Engineer: The target is a SnoaL-like domain-containing protein from Actinomycetes.

Target sequence: MADWHWELFQDDLLDGLPVTARAETERLANEIAVRESMVFLEGAAYTGPGPGVRTESRGLLMLTFLTDVRGERIVVVQVSWFG

Starting nanobody, numbered sequentially along the chain: QVQLVESGGGLVQPGGSLRLSCVASGFTSSPGIRIYTGWFRQAPGKEREGLSRINSGPDGRTSYSDSVKGRFTISRDNAKNTVYLQMNSLKPEDTAVYYCARLDLGVDGTDINLYWGQGTQVTVSS

The two are predicted to dock like this:
């Protein structure tokens, strides 16, 4: 498996979204996972405070996510599509 | 033009070694910019996988995924603007296109730039 990954908080978060919105969610979530993995080198050994919940927008997509540094993952908690 | 160029890939037998290079060119030096470099790979039909990372600071801290820890070593030569991945004890499952990625973070955190190289093929086959 990849060193860092992303996952949905609930399996049905993308239900009802068009194929385009699902694809853009995957692209952005993957990019965020790459960036966070490069910033938080300690990963599972990290002992500091977590970065908390953040929101990032790209085009018509707004993605709310949690960086789980010790879990080496991004958890997507909300997806909004304004298309 | 900013550019990352990977080299050093090729065909190798199981148990063999390769050394990959990632040469950075065209990047502007600015005080306070934080620079991270990492190696990733992608096999056909699989997700891109992170392997190893190194920061630009004087401590040069590194990390490795469990799949390569103990076999792969990341290092850098700042005078040559080059980051290396030494790959030892190669296995057929290491067959993939290997990419370097560079993340530049600006002083105030608002200039986030992620760059990818073109990739270099590594094939491990008997």

All structures and binding outcomes here are computed predictions, not measurements.

Can a variant with Y36→D in the binder's CDR1 and R53→S in CDR2 out-bind its parent, the starting design?

Analyst: No, it is predicted to fall far short. In the parent, Y36 rests against target M38 and V39. Binder R53 forms a salt bridge with target D3, hydrogen-bonds to the S37 backbone and lies against S37, M38 and L41. The variant has no reliably modeled binding position. Both replacements probably give up hydrophobic contact, but their effects can't be separated.

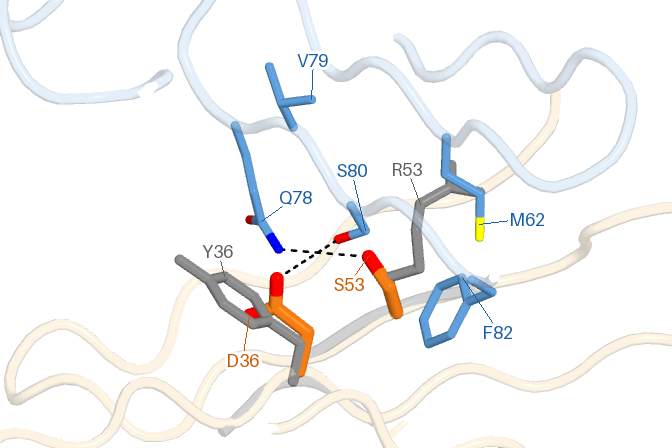
Y36→D and R53→S near target M62, Q78 and F82, with the parent overlaid on the variant's pose, old side chains gray, new ones orange and target residues blue. Throughout, dashed lines are the polar contacts of just the one model drawn; some don't hold up in repeat predictions, and the text doesn't count them.

Engineer: Does Y36→V, with A101→Y in CDR3, represent an improvement in binding?

Analyst: No, a large predicted regression. Binder A101 only grazes target M38, so tyrosine may be too bulky there, while valine offers less surface than the Y36 ring. The variant's placement is too uncertain to check either idea.

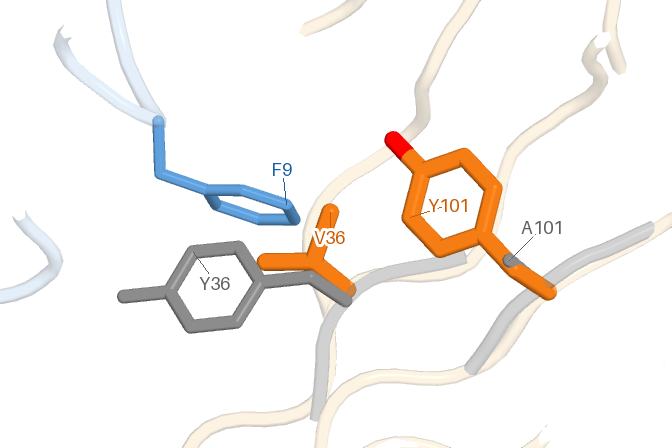
Y36→V and A101→Y near target F9, with the parent overlaid on the variant's pose.

Engineer: Compare A101→G alone with the parent: which binds more tightly?

Analyst: The parent, by a wide predicted margin, and the variant finds no convincing fit. Alanine's faint contact with target M38 hardly explains that. Glycine may leave a cavity or loosen the base of CDR3.

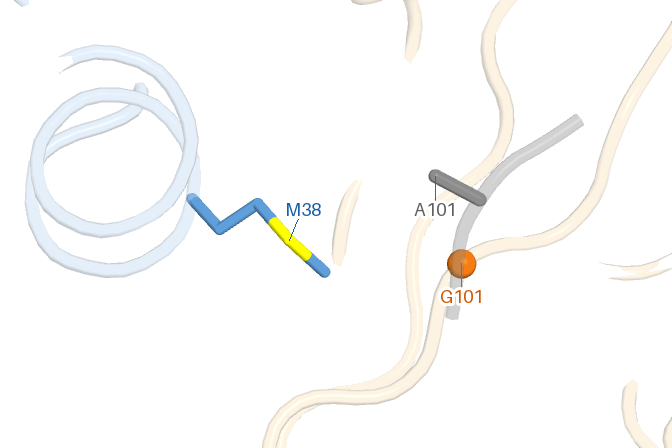
A101→G beside target M38.

Engineer: Y36→L with G38→Y, both in CDR1: keep or toss?

Analyst: Toss; predicted binding worsens sharply, and the complex has no dependable arrangement. Binder G38 just brushes target M38. A ring in place of glycine could crowd that methionine, though the leucine might equally be responsible.

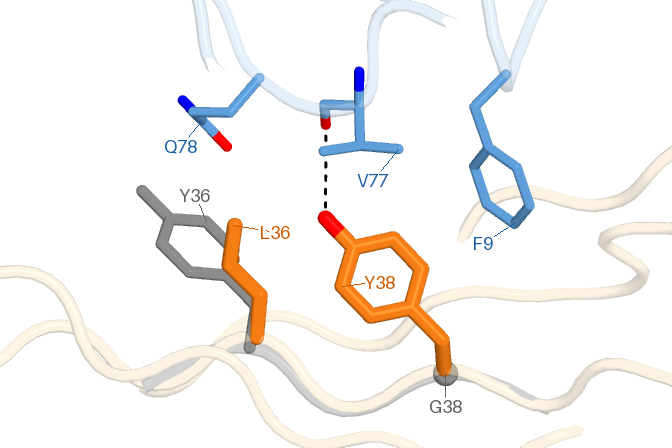
Y36→L and G38→Y near target F9, V77 and Q78, with the parent overlaid on the variant's pose.

Engineer: Does Y36→L by itself strengthen or weaken the complex?

Analyst: It weakens it greatly in the prediction, so leucine alone is enough to make the docking uncertain. Hydrophobicity apparently doesn't suffice against target M38 and V39. The flat face and longer reach of tyrosine may cover them better than a branched chain can.

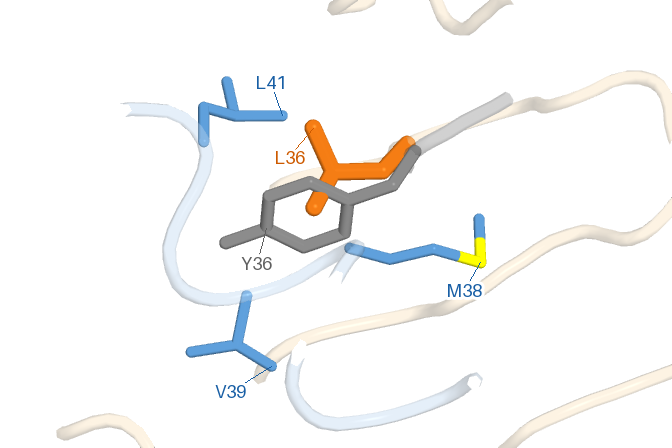
Y36→L with target M38, V39 and L41.

Engineer: After R53→H, does the binder hold the target more or less avidly?

Analyst: Much less avidly, the prediction suggests, with no trustworthy contacts to inspect. Histidine is shorter than arginine and mostly uncharged at neutral pH, so it probably can't pair with target D3 while also reaching the S37 backbone.

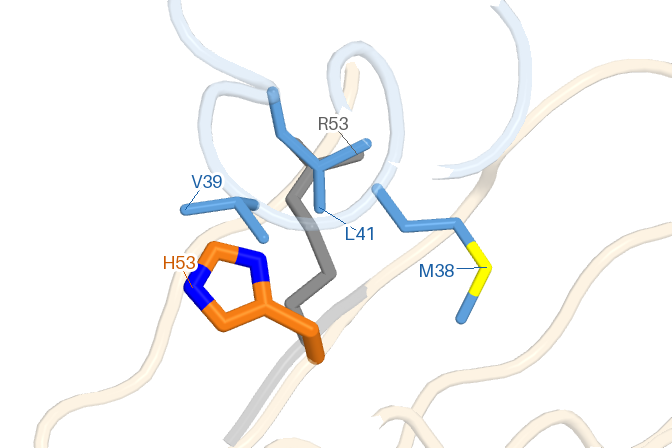
R53→H near target M38, V39 and L41, with the parent overlaid on the variant's pose.

Engineer: Can R53→H combined with L114→H in CDR3 out-bind the parent?

Analyst: No, its predicted binding falls far short, and its position is unresolved. Binder L114 normally meets target V34, a nonpolar partner that may suit histidine poorly. But R53→H is already damaging alone, so this says little about position 114.

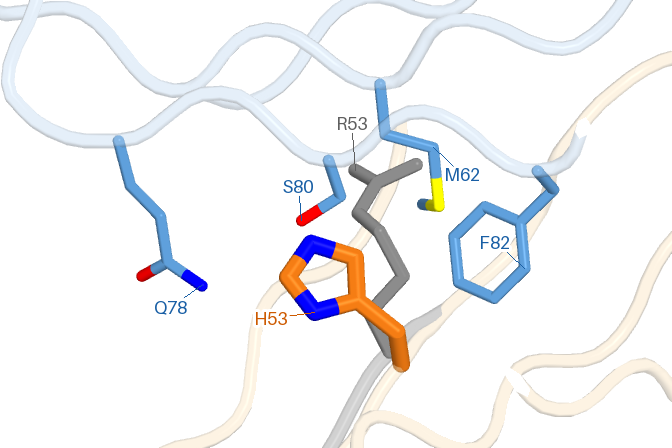
R53→H in the double variant near target M62, Q78 and F82, with the parent overlaid.

Engineer: Is R53→Y an improvement in binding?

Analyst: No, a steep regression is predicted, without a credible binding mode. Tyrosine has bulk and can donate a hydrogen bond, but it offers no positive charge to target D3. Arginine's combination of charge and flexible reach seems to be what counts.

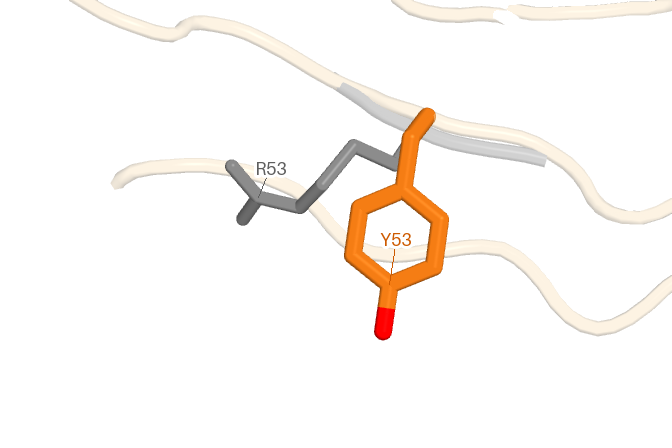
R53→Y with the parent overlaid on the variant's pose and no target residue close enough to draw.

Engineer: Between the parent and L103→I in CDR3, which binds more tightly?

Analyst: The parent is expected to, by far. Its L103 nestles against target R35 and M38, whereas the variant can't be placed with confidence. Isoleucine is the same size but branches nearer the backbone, which suggests that shape matters here.

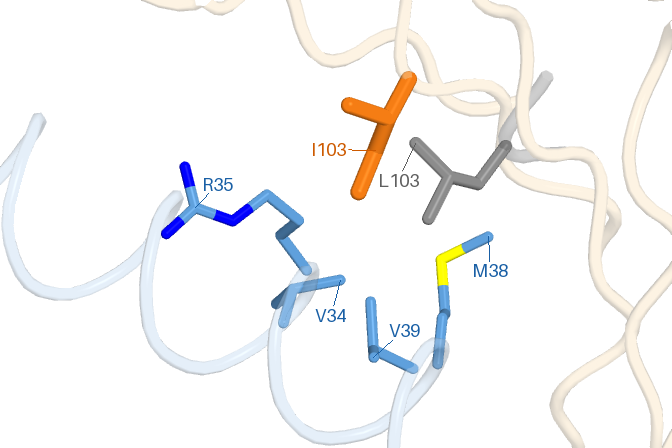
L103→I with target V34, R35, M38 and V39.

Engineer: L105→I, also in CDR3: keep or toss?

Analyst: Keep; predicted binding improves, and this variant becomes the parent. Either side chain only skims target V39, so the direct contact doesn't explain the gain. Binder L114 picks up a contact with target R35, hinting that isoleucine shifts how the loop sits.

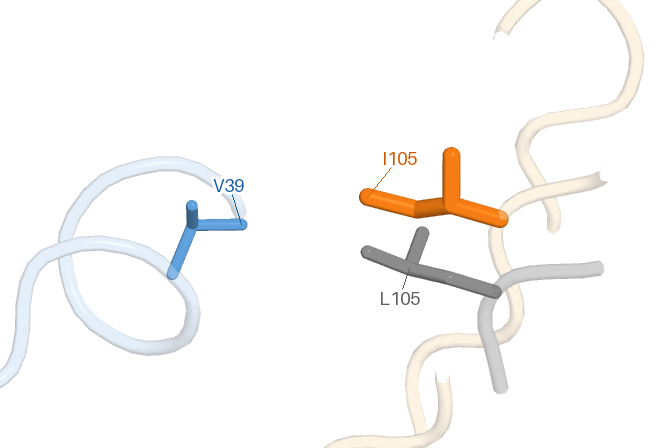
L105→I beside target V39.

Engineer: Do Y36→W and L114→Y together strengthen or weaken the complex?

Analyst: They are predicted to weaken it severely, leaving no well-defined complex. In the parent, Y36 covers target M38 and V39, and L114 meets target E31, V34 and R35. Larger side chains may not fit against this helix, though neither substitution is isolated.

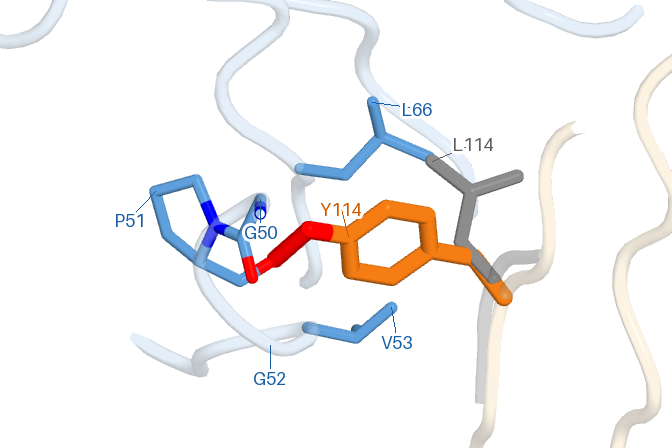
L114→Y in the double variant near target P51, V53 and L66, with the parent overlaid.

Engineer: After I112→W in CDR3, does the binder bind more or less avidly?

Analyst: Far more avidly, by the prediction, making this the new parent. Isoleucine touches only target R35. Tryptophan spreads across E31, I32 and R35 on the target helix and reaches E56 on a strand, to which it also hydrogen-bonds. Its broad ring and NH donor seem well matched to this partly nonpolar, partly charged patch. That apparently outweighs two lost contacts, binder A101 with target M38 and binder L114 with target R35.

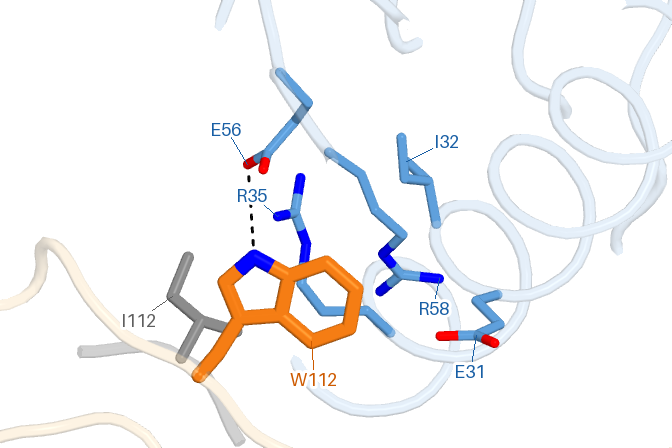
I112→W with target E31, I32, R35, E56 and R58.

Engineer: Can a variant with G60→A and T62→Y, both in CDR2, out-bind that parent?

Analyst: Yes, it is predicted to, and both substitutions carry forward. Binder position 60 makes no consistent target contact before or after, and position 62 stays at the fringe of target L41. Elsewhere, binder L114 gains contact with target M38. Alanine might stiffen the loop, but the local contacts don't explain the gain, and neither substitution can be credited alone.

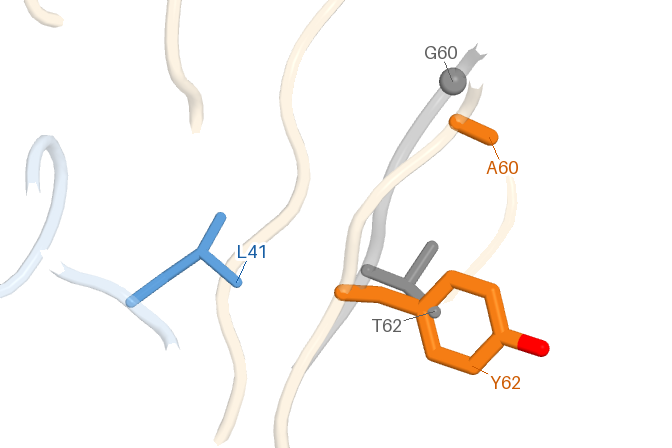
G60→A and T62→Y with target L41.

Engineer: Does reverting two positions, Y62→T and W112→I, improve binding?

Analyst: No, it is a large computed regression. Binder position 112 loses target E31, I32 and E56, hydrogen bond included, and keeps only R35. Binder L114 also loses target M38, while binder N55 gains target L41. Position 62 remains marginal either way. Given tryptophan's earlier effect alone, its removal is the likelier cause.

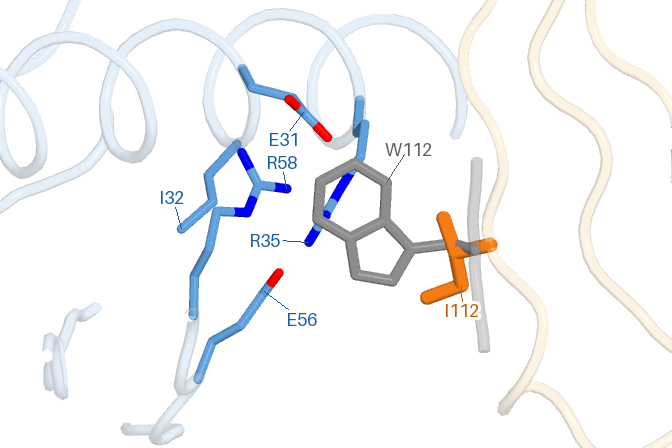
W112→I with target E31, I32, R35, E56 and R58.

Engineer: Compare L114→I with the parent: which binds more tightly?

Analyst: Neither; they look about equivalent in the prediction, so the parent stays. Isoleucine keeps target E31 and V34 and trades M38 for R35. Binder R61 gains a hydrogen bond to the target V39 backbone and W112 reaches target L28, while framework F40 loses target V34. These shifts may roughly cancel.

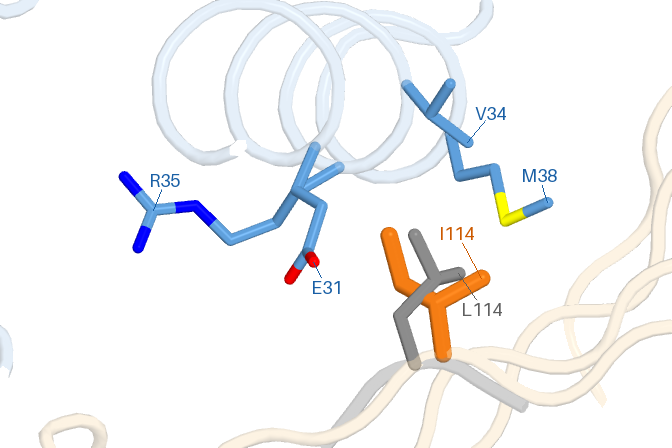
L114→I with target E31, V34, R35 and M38.

Engineer: Y36→F with R53→S: keep or toss?

Analyst: Toss; modeled binding is much worse. Phenylalanine still covers target M38 and V39. Serine, however, touches only target M1, giving up arginine's D3 salt bridge, its hydrogen bonds to S37 and its packing along S37, M38 and L41. Binder R61 also loses target L41 and E42, and L114 loses target E31, though A101 regains target M38. The contacts point toward R53→S, but they don't establish that phenylalanine is harmless.

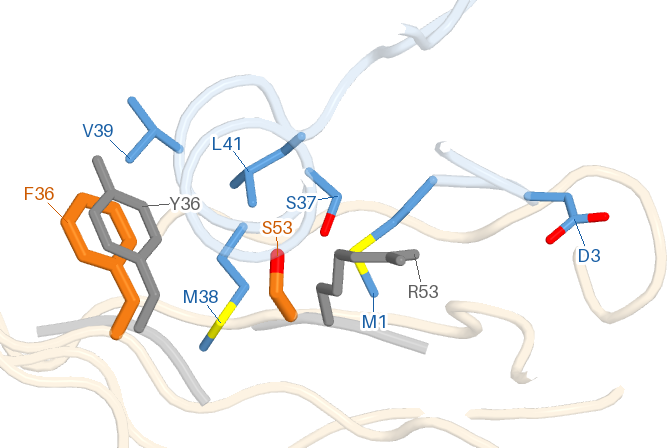
Y36→F and R53→S with target M1, D3, S37, M38, V39 and L41.

Engineer: Does R61→L in CDR2 strengthen or weaken the complex?

Analyst: It weakens it in the prediction, though less drastically, so arginine stays. Leucine preserves the contact with target L41 but can't form the salt bridge with E42. The charge pair on this target loop probably contributes something that packing alone can't replace.

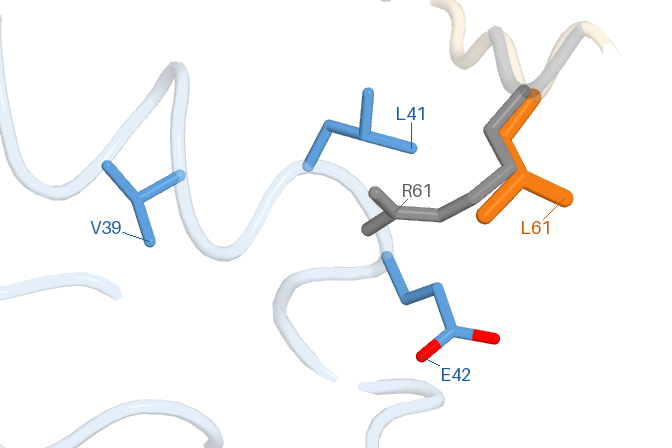
R61→L with target V39, L41 and E42.

Engineer: Which design comes out best overall?

Analyst: The one carrying G60→A, T62→Y, L105→I and I112→W, which is predicted to bind far better than the start.

Its sequence: QVQLVESGGGLVQPGGSLRLSCVASGFTSSPGIRIYTGWFRQAPGKEREGLSRINSGPDARYSYSDSVKGRFTISRDNAKNTVYLQMNSLKPEDTAVYYCARLDIGVDGTDWNLYWGQGTQVTVSS

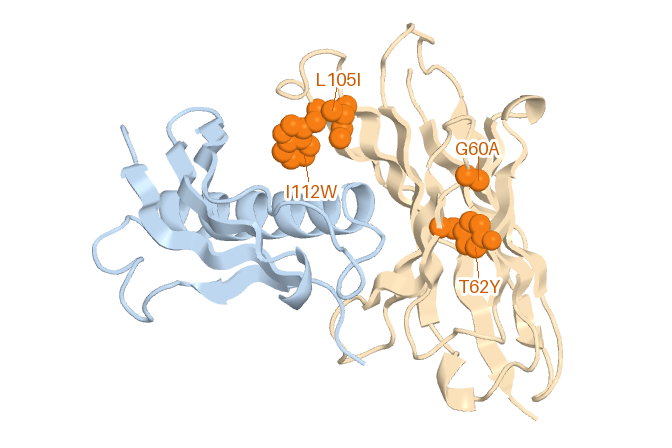
The whole final complex, with the target pale blue, the binder pale orange and side chains that differ from the start as orange spheres.

Engineer: What does this target want from a binder?

Analyst: The predictions favor a closely fitted, largely hydrophobic surface over the target helix from E31 to V39. Binder Y36, L103 and L114 supply it, with framework F40 and W116 meeting target V34. Tryptophan at binder position 112 gives the clearest gain, extending that surface and hydrogen-bonding to target E56.

Beside that patch, they favor two binder arginines: R53 for target D3 and S37, and R61 for target E42. Framework G50 and S63 add hydrogen bonds to target D3 and the L41 backbone, respectively. Binder I105 and the A60 and Y62 pair are also favored, possibly for indirect reasons.

They disfavor replacing either arginine with the neutral residues tried, swapping the ring at binder position 36 for leucine, or trimming A101 to glycine. Added bulk at binder positions 36, 38, 101 and 114 looks risky too, although it appears only in paired substitutions. Even leucine to isoleucine needs judging site by site: it is predicted to help at 105, make little difference at 114 and cost a great deal at 103.